Interviewer: How does a binder grip a mostly helical surface where charged and polar side chains surround a few hydrophobic ones? That is the problem posed by this site on a bacterial Swt1-like HEPN domain-containing protein.

The target sequence is: MATVYVAIAAFENTVREFVSKRLLEIVGADWWKSAVPEKIRTRAETRMAQEAKVRWHTPRGDEPLNYTEFGDLASIMANNWQHFENHLESQDWTRQIMSTLERSRNVIMHSGELGLQDVERIGTAIRDWIRQVGA

The starting minibinder, of 80 residues, is: MTEKERKEKQAIALAKIEKYLADPKNKAKVKAELKKAKSRDDLISLVYKVANDIDVDNGDLHVIPFVDFFIEELKKLAGQ

The predicted pose of the binder on its target:
Amino acid sequence: MATVYVAIAAFENTVREFVSKRLLEIVGADWWKSAVPEKIRTRAETRMAQEAKVRWHTPRGDEPLNYTEFGDLASIMANNWQHFENHLESQDWTRQIMSTLERSRNVIMHSGELGLQDVERIGTAIRDWIRQVGA
Amino acid sequence: MTEKERKEKQAIALAKIEKYLADPKNKAKVKAELKKAKSRDDLISLVYKVANDIDVDNGDLHVIPFVDFFIEELKKLAGQ
């Protein structure tokens, strides 16, 4: 379980880095404000501000994108699909990858256990993403 | 998401879509986007854009029947 959790977390960071790198490159330094839907942006900024008040605990990160939900990444890409479509097979494919990982992450986060088939599905999803995006 | 939960969320979303499209400015915008759409990916992008404007949960859009429902209602109410 711990190894699978680390793999899911690393993959999530890879997706966030992909999104931020593409938007920074194409849209520029103002991408967070100009390319991220307002609802997602304001919610992430609120969460970031709230966590900054809890000084006894290390915050999740310095970038507002780290405070978005995993499902929000698909929405950000969908709202900027012209910048992602050459790197991803389709939005359906992208959402399926995201949904697979999010489902397993939620089981682990609620003290559940994954079966062998669930672990294999995660590994396949991660490998498929890496190959598609150009790893 | 159970089928019952999905149907409930679809009913809530429909009410929000209807309210949004009652504004002629929004309806015209959605109609133009439906006309420009060349692929399912374009339709999905439109769904996410509208969903964000009307506060429909992005996590619910991972569910393919929900997205298909959303597409069909936009086409019915604004588009075609």

Designer: All the structures and binding effects here come from computation, not measurement.

Interviewer: Does the binder substitution Ile44Arg hurt binding?

Designer: Yes, it is predicted to. The binder's Ile44, in its third helix, rests against the target's Gln91, and with arginine no reliable complex emerges. A long, charged side chain probably suits that spot poorly.

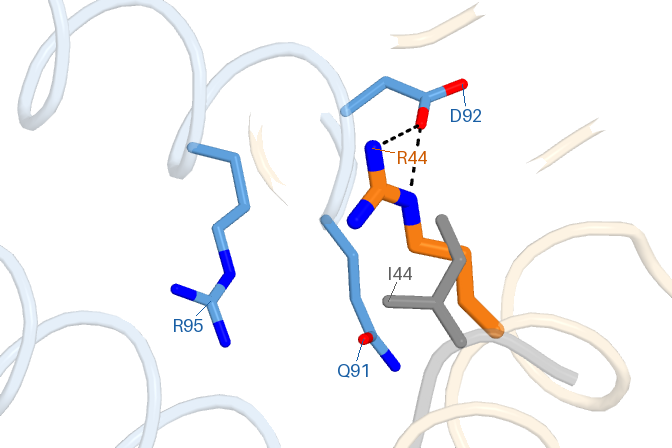
Ile44Arg near the target's Gln91, Asp92 and Arg95, with the old side chain gray, the new one orange and target residues blue. The close-ups each come from a single predicted structure, whose polar contacts are dashed; the text counts only contacts that most of the models share.

Interviewer: A colleague suspects that Ile44Tyr binds more poorly than the running best. Is that true?

Designer: Yes, much more poorly, by prediction. The isoleucine's contact with Gln91 again gives way to an uncertain pose. Both replacements are larger and more polar, suggesting that the position suits a compact hydrophobic group.

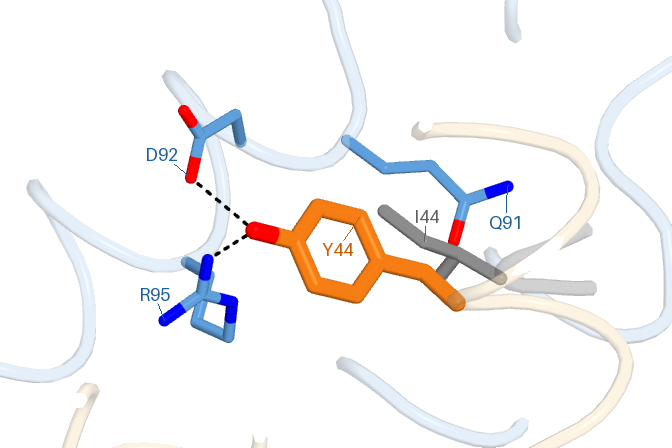
Ile44Tyr beside the target's Gln91, Asp92 and Arg95.

Interviewer: Would you expect Asp41His to help the binder engage?

Designer: No, it should hinder engagement severely. The binder's Asp41, also in helix three, hydrogen-bonds to the target's Trp81 and the backbone of Gln91, while its own backbone bonds to Gln91. The histidine candidate has no dependable placement, perhaps because a ring cannot reproduce the carboxylate's geometry.

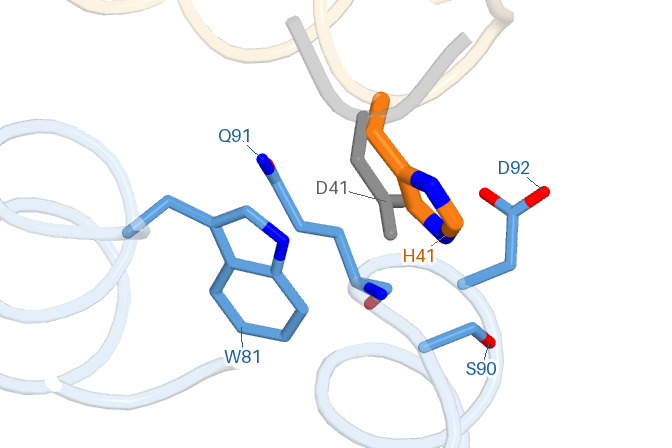
Asp41His with the target's Trp81, Ser90, Gln91 and Asp92.

Interviewer: Is Asp41Met affinity-enhancing, affinity-reducing or neutral?

Designer: Strongly affinity-reducing in the model, which cannot settle on a pose. Methionine offers packing, but presumably cannot replace the aspartate's hydrogen bonds to Trp81 and Gln91.

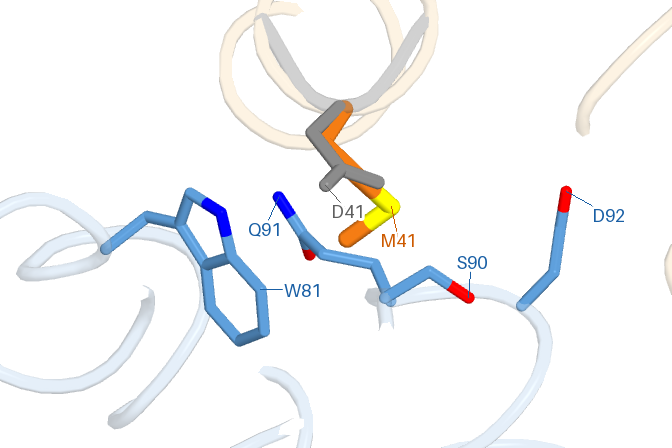
Asp41Met laid onto the earlier design's pose, with the target's Trp81, Ser90, Gln91 and Asp92.

Interviewer: Briefly, how does Ile64Thr change binding?

Designer: It boosts predicted binding and becomes the running best. In the binder's fifth helix, Ile64 only grazes the target's Arg95, whereas threonine hydrogen-bonds to it. Keeping a branched shape while adding a hydroxyl plausibly suits this charged neighbor.

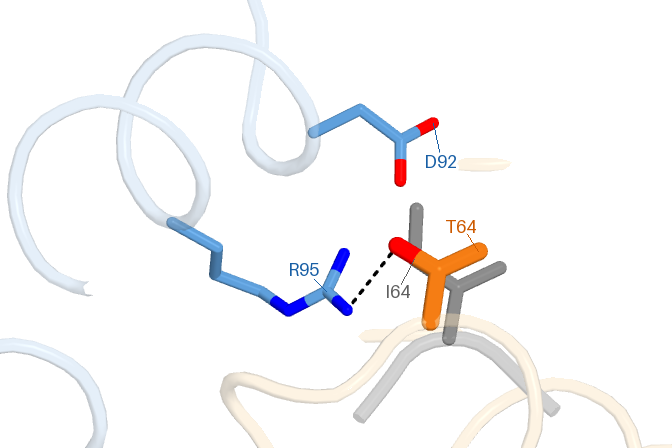
Ile64Thr near the target's Asp92 and Arg95.

Interviewer: Does Asp41Tyr hurt binding?

Designer: Yes, badly, in the prediction. The aspartate's network with Trp81 and Gln91 goes, and no convincing pose replaces it. Tyrosine can hydrogen-bond, but its hydroxyl probably sits too far out.

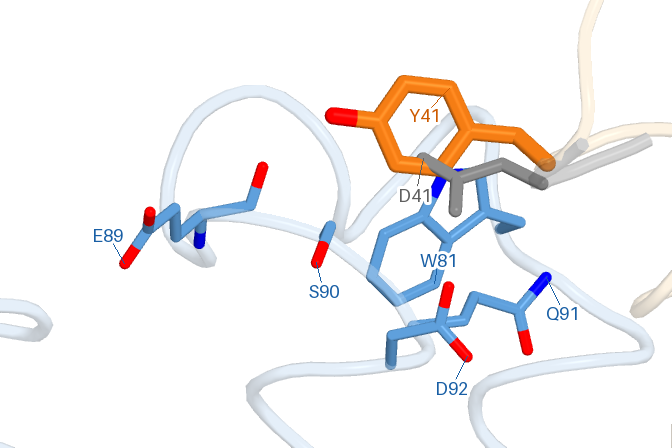
Asp41Tyr laid onto the earlier design's pose, with the target's Trp81, Glu89, Ser90, Gln91 and Asp92.

Interviewer: Is my colleague right that Lys31Glu binds more poorly than the running best?

Designer: No, it is predicted to bind more strongly, so it stays. Neither side chain at this position in the binder's second helix makes steady contact with the target, so contacts do not explain the gain.

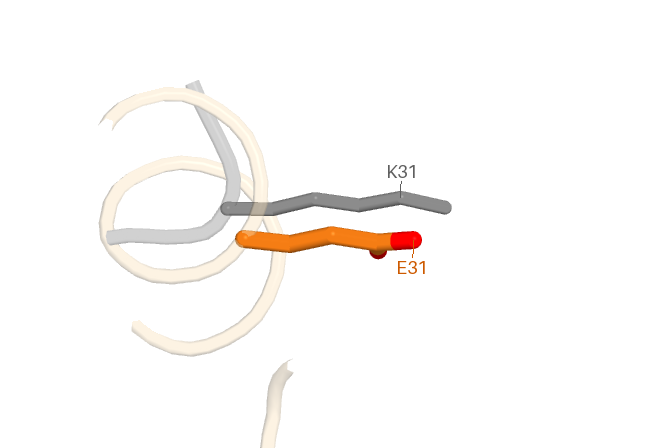
Lys31Glu, with no target residue close enough to be drawn.

Interviewer: Would you expect Val63Ile/Val67Ser to help?

Designer: No, it should hinder engagement greatly. The binder's Val63, in a loop, brushes the target's Arg95, and Val67, in helix five, packs against it. The candidate has no trustworthy pose. Losing Val67's hydrophobic support may matter, but neither substitution is tested alone.

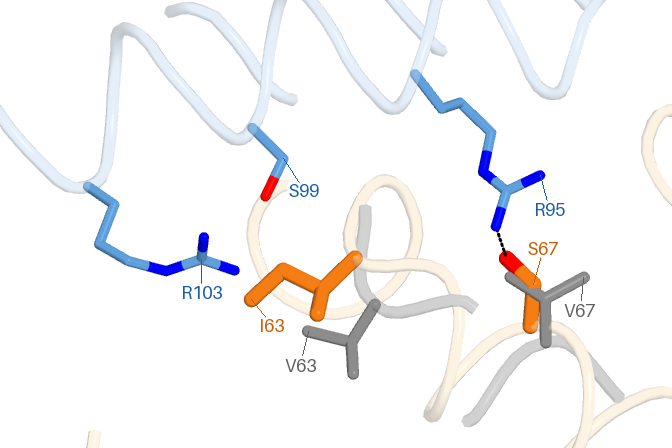
Val63Ile/Val67Ser with the target's Arg95, Ser99 and Arg103.

Interviewer: How would you classify Ile54Leu?

Designer: As affinity-reducing, by prediction. The binder's Ile54, at the end of helix three, hardly reaches the target's Lys39, and leucine gains a backbone hydrogen bond to it. However, the binder's Asp55 stops packing on Lys39, and its Asp57 approaches the target's like-charged Glu69. Those shifts may outweigh the new bond.

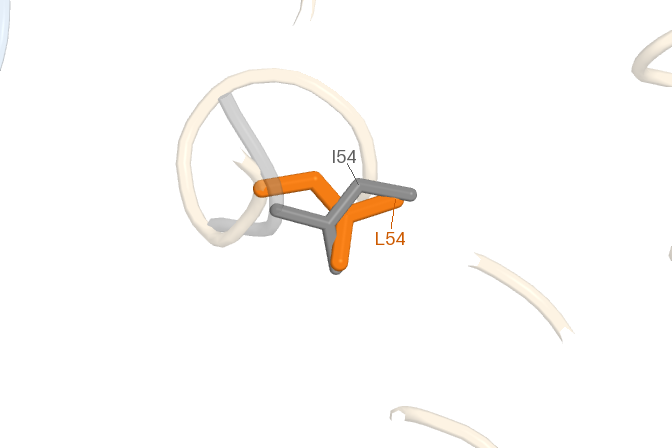
Ile54Leu, with no target residue near enough to be drawn.

Interviewer: What does Asn58Thr do to binding?

Designer: It erodes modelled binding. Asn58, in the binder's fourth helix, lies against the target's Gly71 and hydrogen-bonds to Asp72. Threonine only skims these and Ser75, probably lacking the amide's reach. The binder's Asp53 gains a backbone bond to Lys39, but its His62 loses contact with the target's Met98.

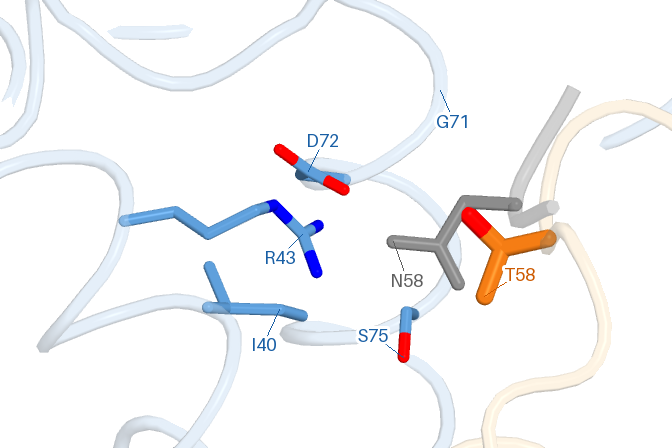
Asn58Thr with the target's Ile40, Arg43, Gly71, Asp72 and Ser75.

Interviewer: Does Asp41Gly/Lys49Arg hurt binding?

Designer: Yes, the predicted loss is large, and the pose is unresolved. Glycine removes the carboxylate that bonds to Trp81 and Gln91, while Lys49, in the same binder helix, has only slight contact with the target's Asn79 to lose. Earlier candidates make position 41 the likelier cause, though this pair cannot establish that.

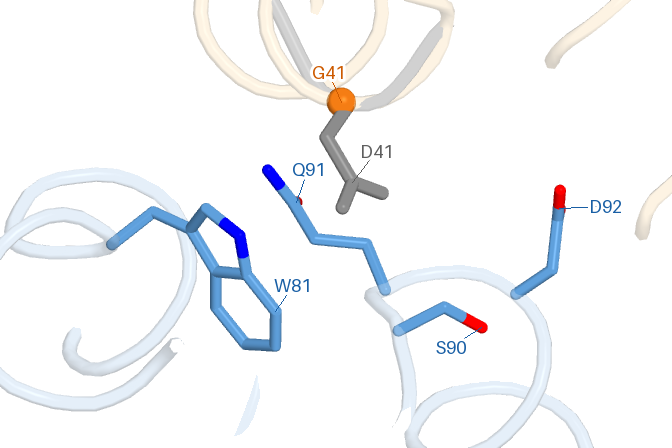
Asp41Gly laid onto the earlier design's pose, with the target's Trp81, Ser90, Gln91 and Asp92.

Interviewer: My colleague thinks His62Phe binds more poorly than the running best. Your opinion?

Designer: No, its computed binding is stronger, and it is carried forward. His62, in helix four, touches the target's Met98 and Ser99 and hydrogen-bonds to Glu102. Phenylalanine gives up that bond but packs against all of them, plus Phe70, Gly71, Ala74 and Arg95, and its backbone bonds to Arg95. The binder's Lys49 also settles against Asn79. Filling this partly hydrophobic patch seems worth more than the lost polar contact.

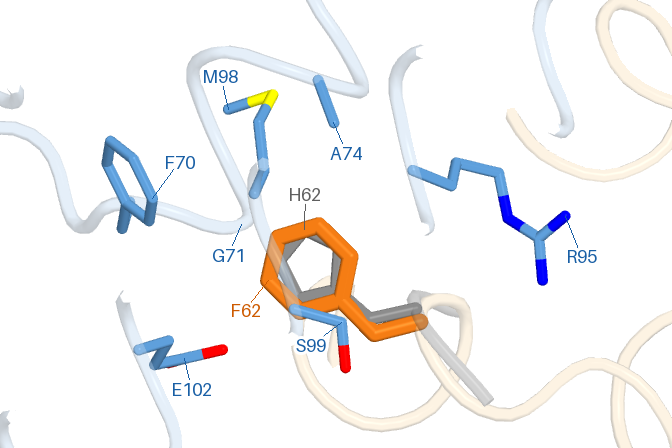
His62Phe among the target's Phe70, Gly71, Ala74, Arg95, Met98, Ser99 and Glu102.

Interviewer: Should Tyr48Gln/Asn52Arg help the binder engage?

Designer: No, it is expected to hinder it severely. In helix three, Tyr48 covers the target's Ala74, Ser75, Ala78 and Arg95, while Asn52 touches Pro37 and hydrogen-bonds to Ser75. No credible pose remains. Losing the ring or lengthening residue 52 could each be responsible.

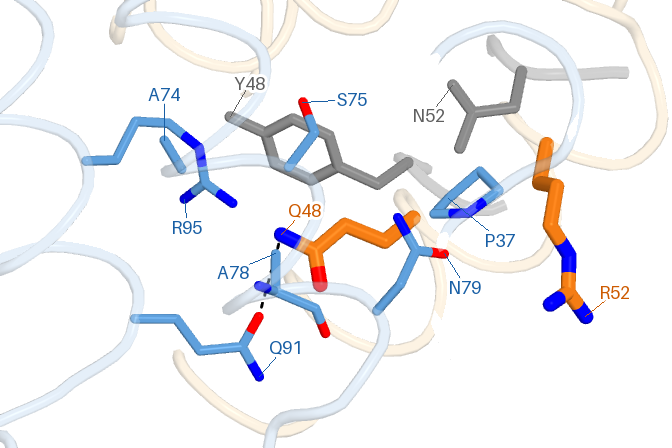
Tyr48Gln/Asn52Arg with the target's Pro37, Ala74, Ser75, Ala78, Asn79, Gln91 and Arg95.

Interviewer: Is Gln10Glu/Val63Asp enhancing, reducing or neutral?

Designer: Affinity-enhancing in the prediction, so both join the running best. Position 10, in the binder's first helix, has no lasting target contact either way, and Asp63 just brushes Arg95, as valine does. Added negative charge might complement that arginine, but the contacts show no clear cause, and neither substitution can take the credit alone.

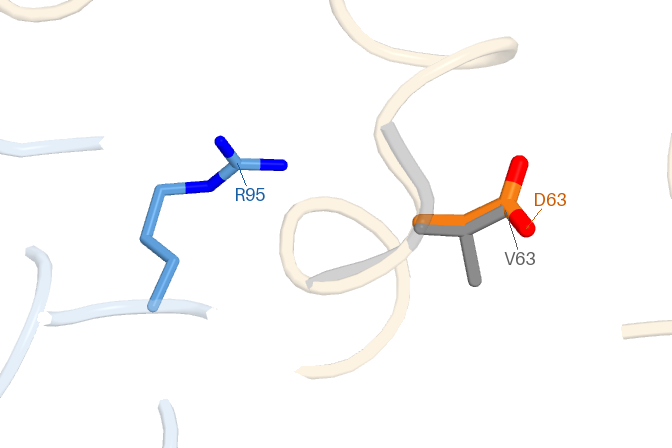
Val63Asp near the target's Arg95.

Interviewer: How does Leu61Lys/Asp63Ser change binding?

Designer: It sharply erodes predicted binding, leaving the pose uncertain. Beforehand, Leu61 in helix four bonds to the target's Arg95 through its backbone, and Asp63 lightly touches the same residue. Adding a positive charge and removing a negative one there may be unfavorable, though the effects cannot be separated.

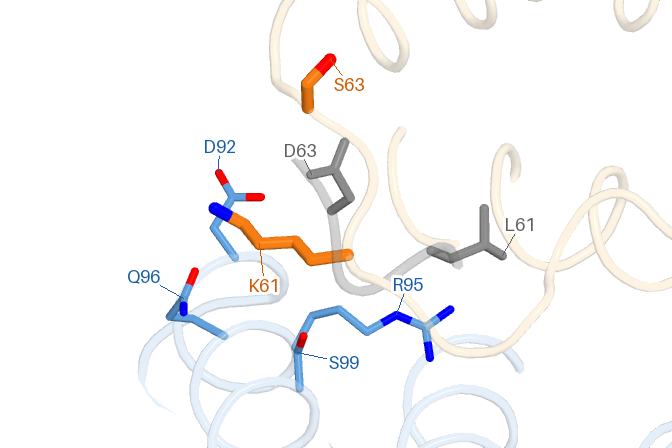
Leu61Lys/Asp63Ser with the target's Asp92, Arg95, Gln96 and Ser99.

Interviewer: Does Tyr48Arg hurt binding?

Designer: Yes, greatly, according to the model. Arginine keeps the tyrosine's contacts with Ala74, Ser75 and Ala78 and adds hydrogen bonds to Ser75 and the Gly71 backbone, but no longer packs on Arg95. The binder's Asn52 loses its bond to Ser75, while Asn58 trades packing there for a bond. A neutral ring probably suits these alanines and Arg95 better than a flexible cation.

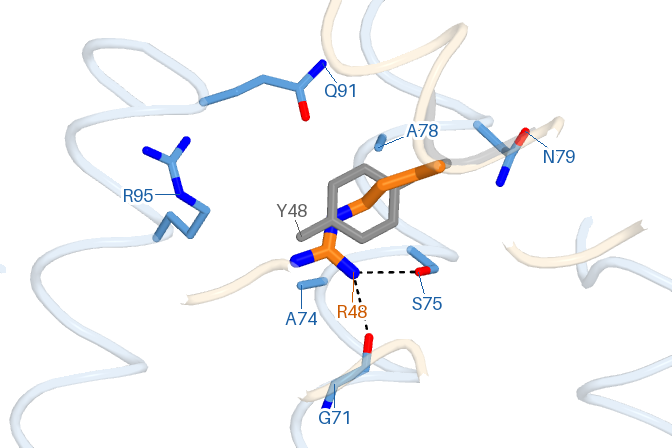
Tyr48Arg with the target's Gly71, Ala74, Ser75, Ala78, Asn79, Gln91 and Arg95.

Interviewer: Which design comes out best overall?

Designer: The one carrying Gln10Glu/Lys31Glu/His62Phe/Val63Asp/Ile64Thr. It is predicted to bind far better than the start, with a confidently modelled interface.

Its sequence is: MTEKERKEKEAIALAKIEKYLADPKNKAKVEAELKKAKSRDDLISLVYKVANDIDVDNGDLFDTPFVDFFIEELKKLAGQ

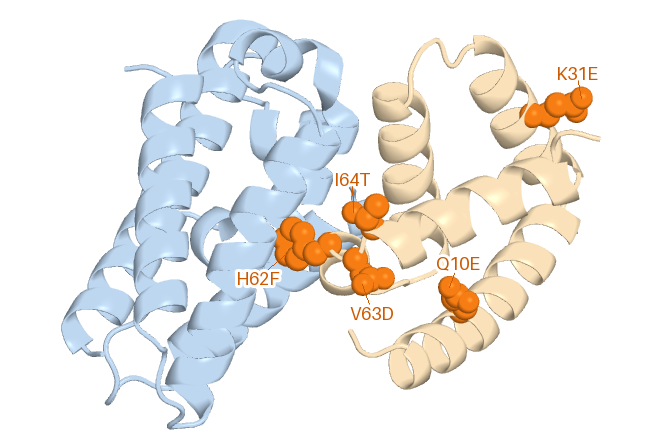
The whole final complex, with the target pale blue, the binder pale orange and side chains that differ from the start as orange spheres.

Interviewer: So what does this target want from a binder?

Designer: The predictions favor short polar side chains where hydrogen bonds need precise placement: binder Asp41 at the target's Trp81 and Gln91, Asn58 at Asp72, and Thr64 at Arg95. They favor compact Ile44 against Gln91, and aromatic rings on the more hydrophobic patches, with Tyr48 over Ala74 and Ala78 and Phe62 against Phe70 and Met98. Salt bridges from binder Arg40 to target Asp92 and binder Asp55 to target Lys39 flank the interface, though their importance is untested.

The predictions disfavor replacing Asp41, enlarging Ile44, removing Tyr48's ring and, more tentatively, adding positive charge near the target's Arg95. An extra hydrogen bond is no guarantee of better predicted binding when existing packing is lost along with it.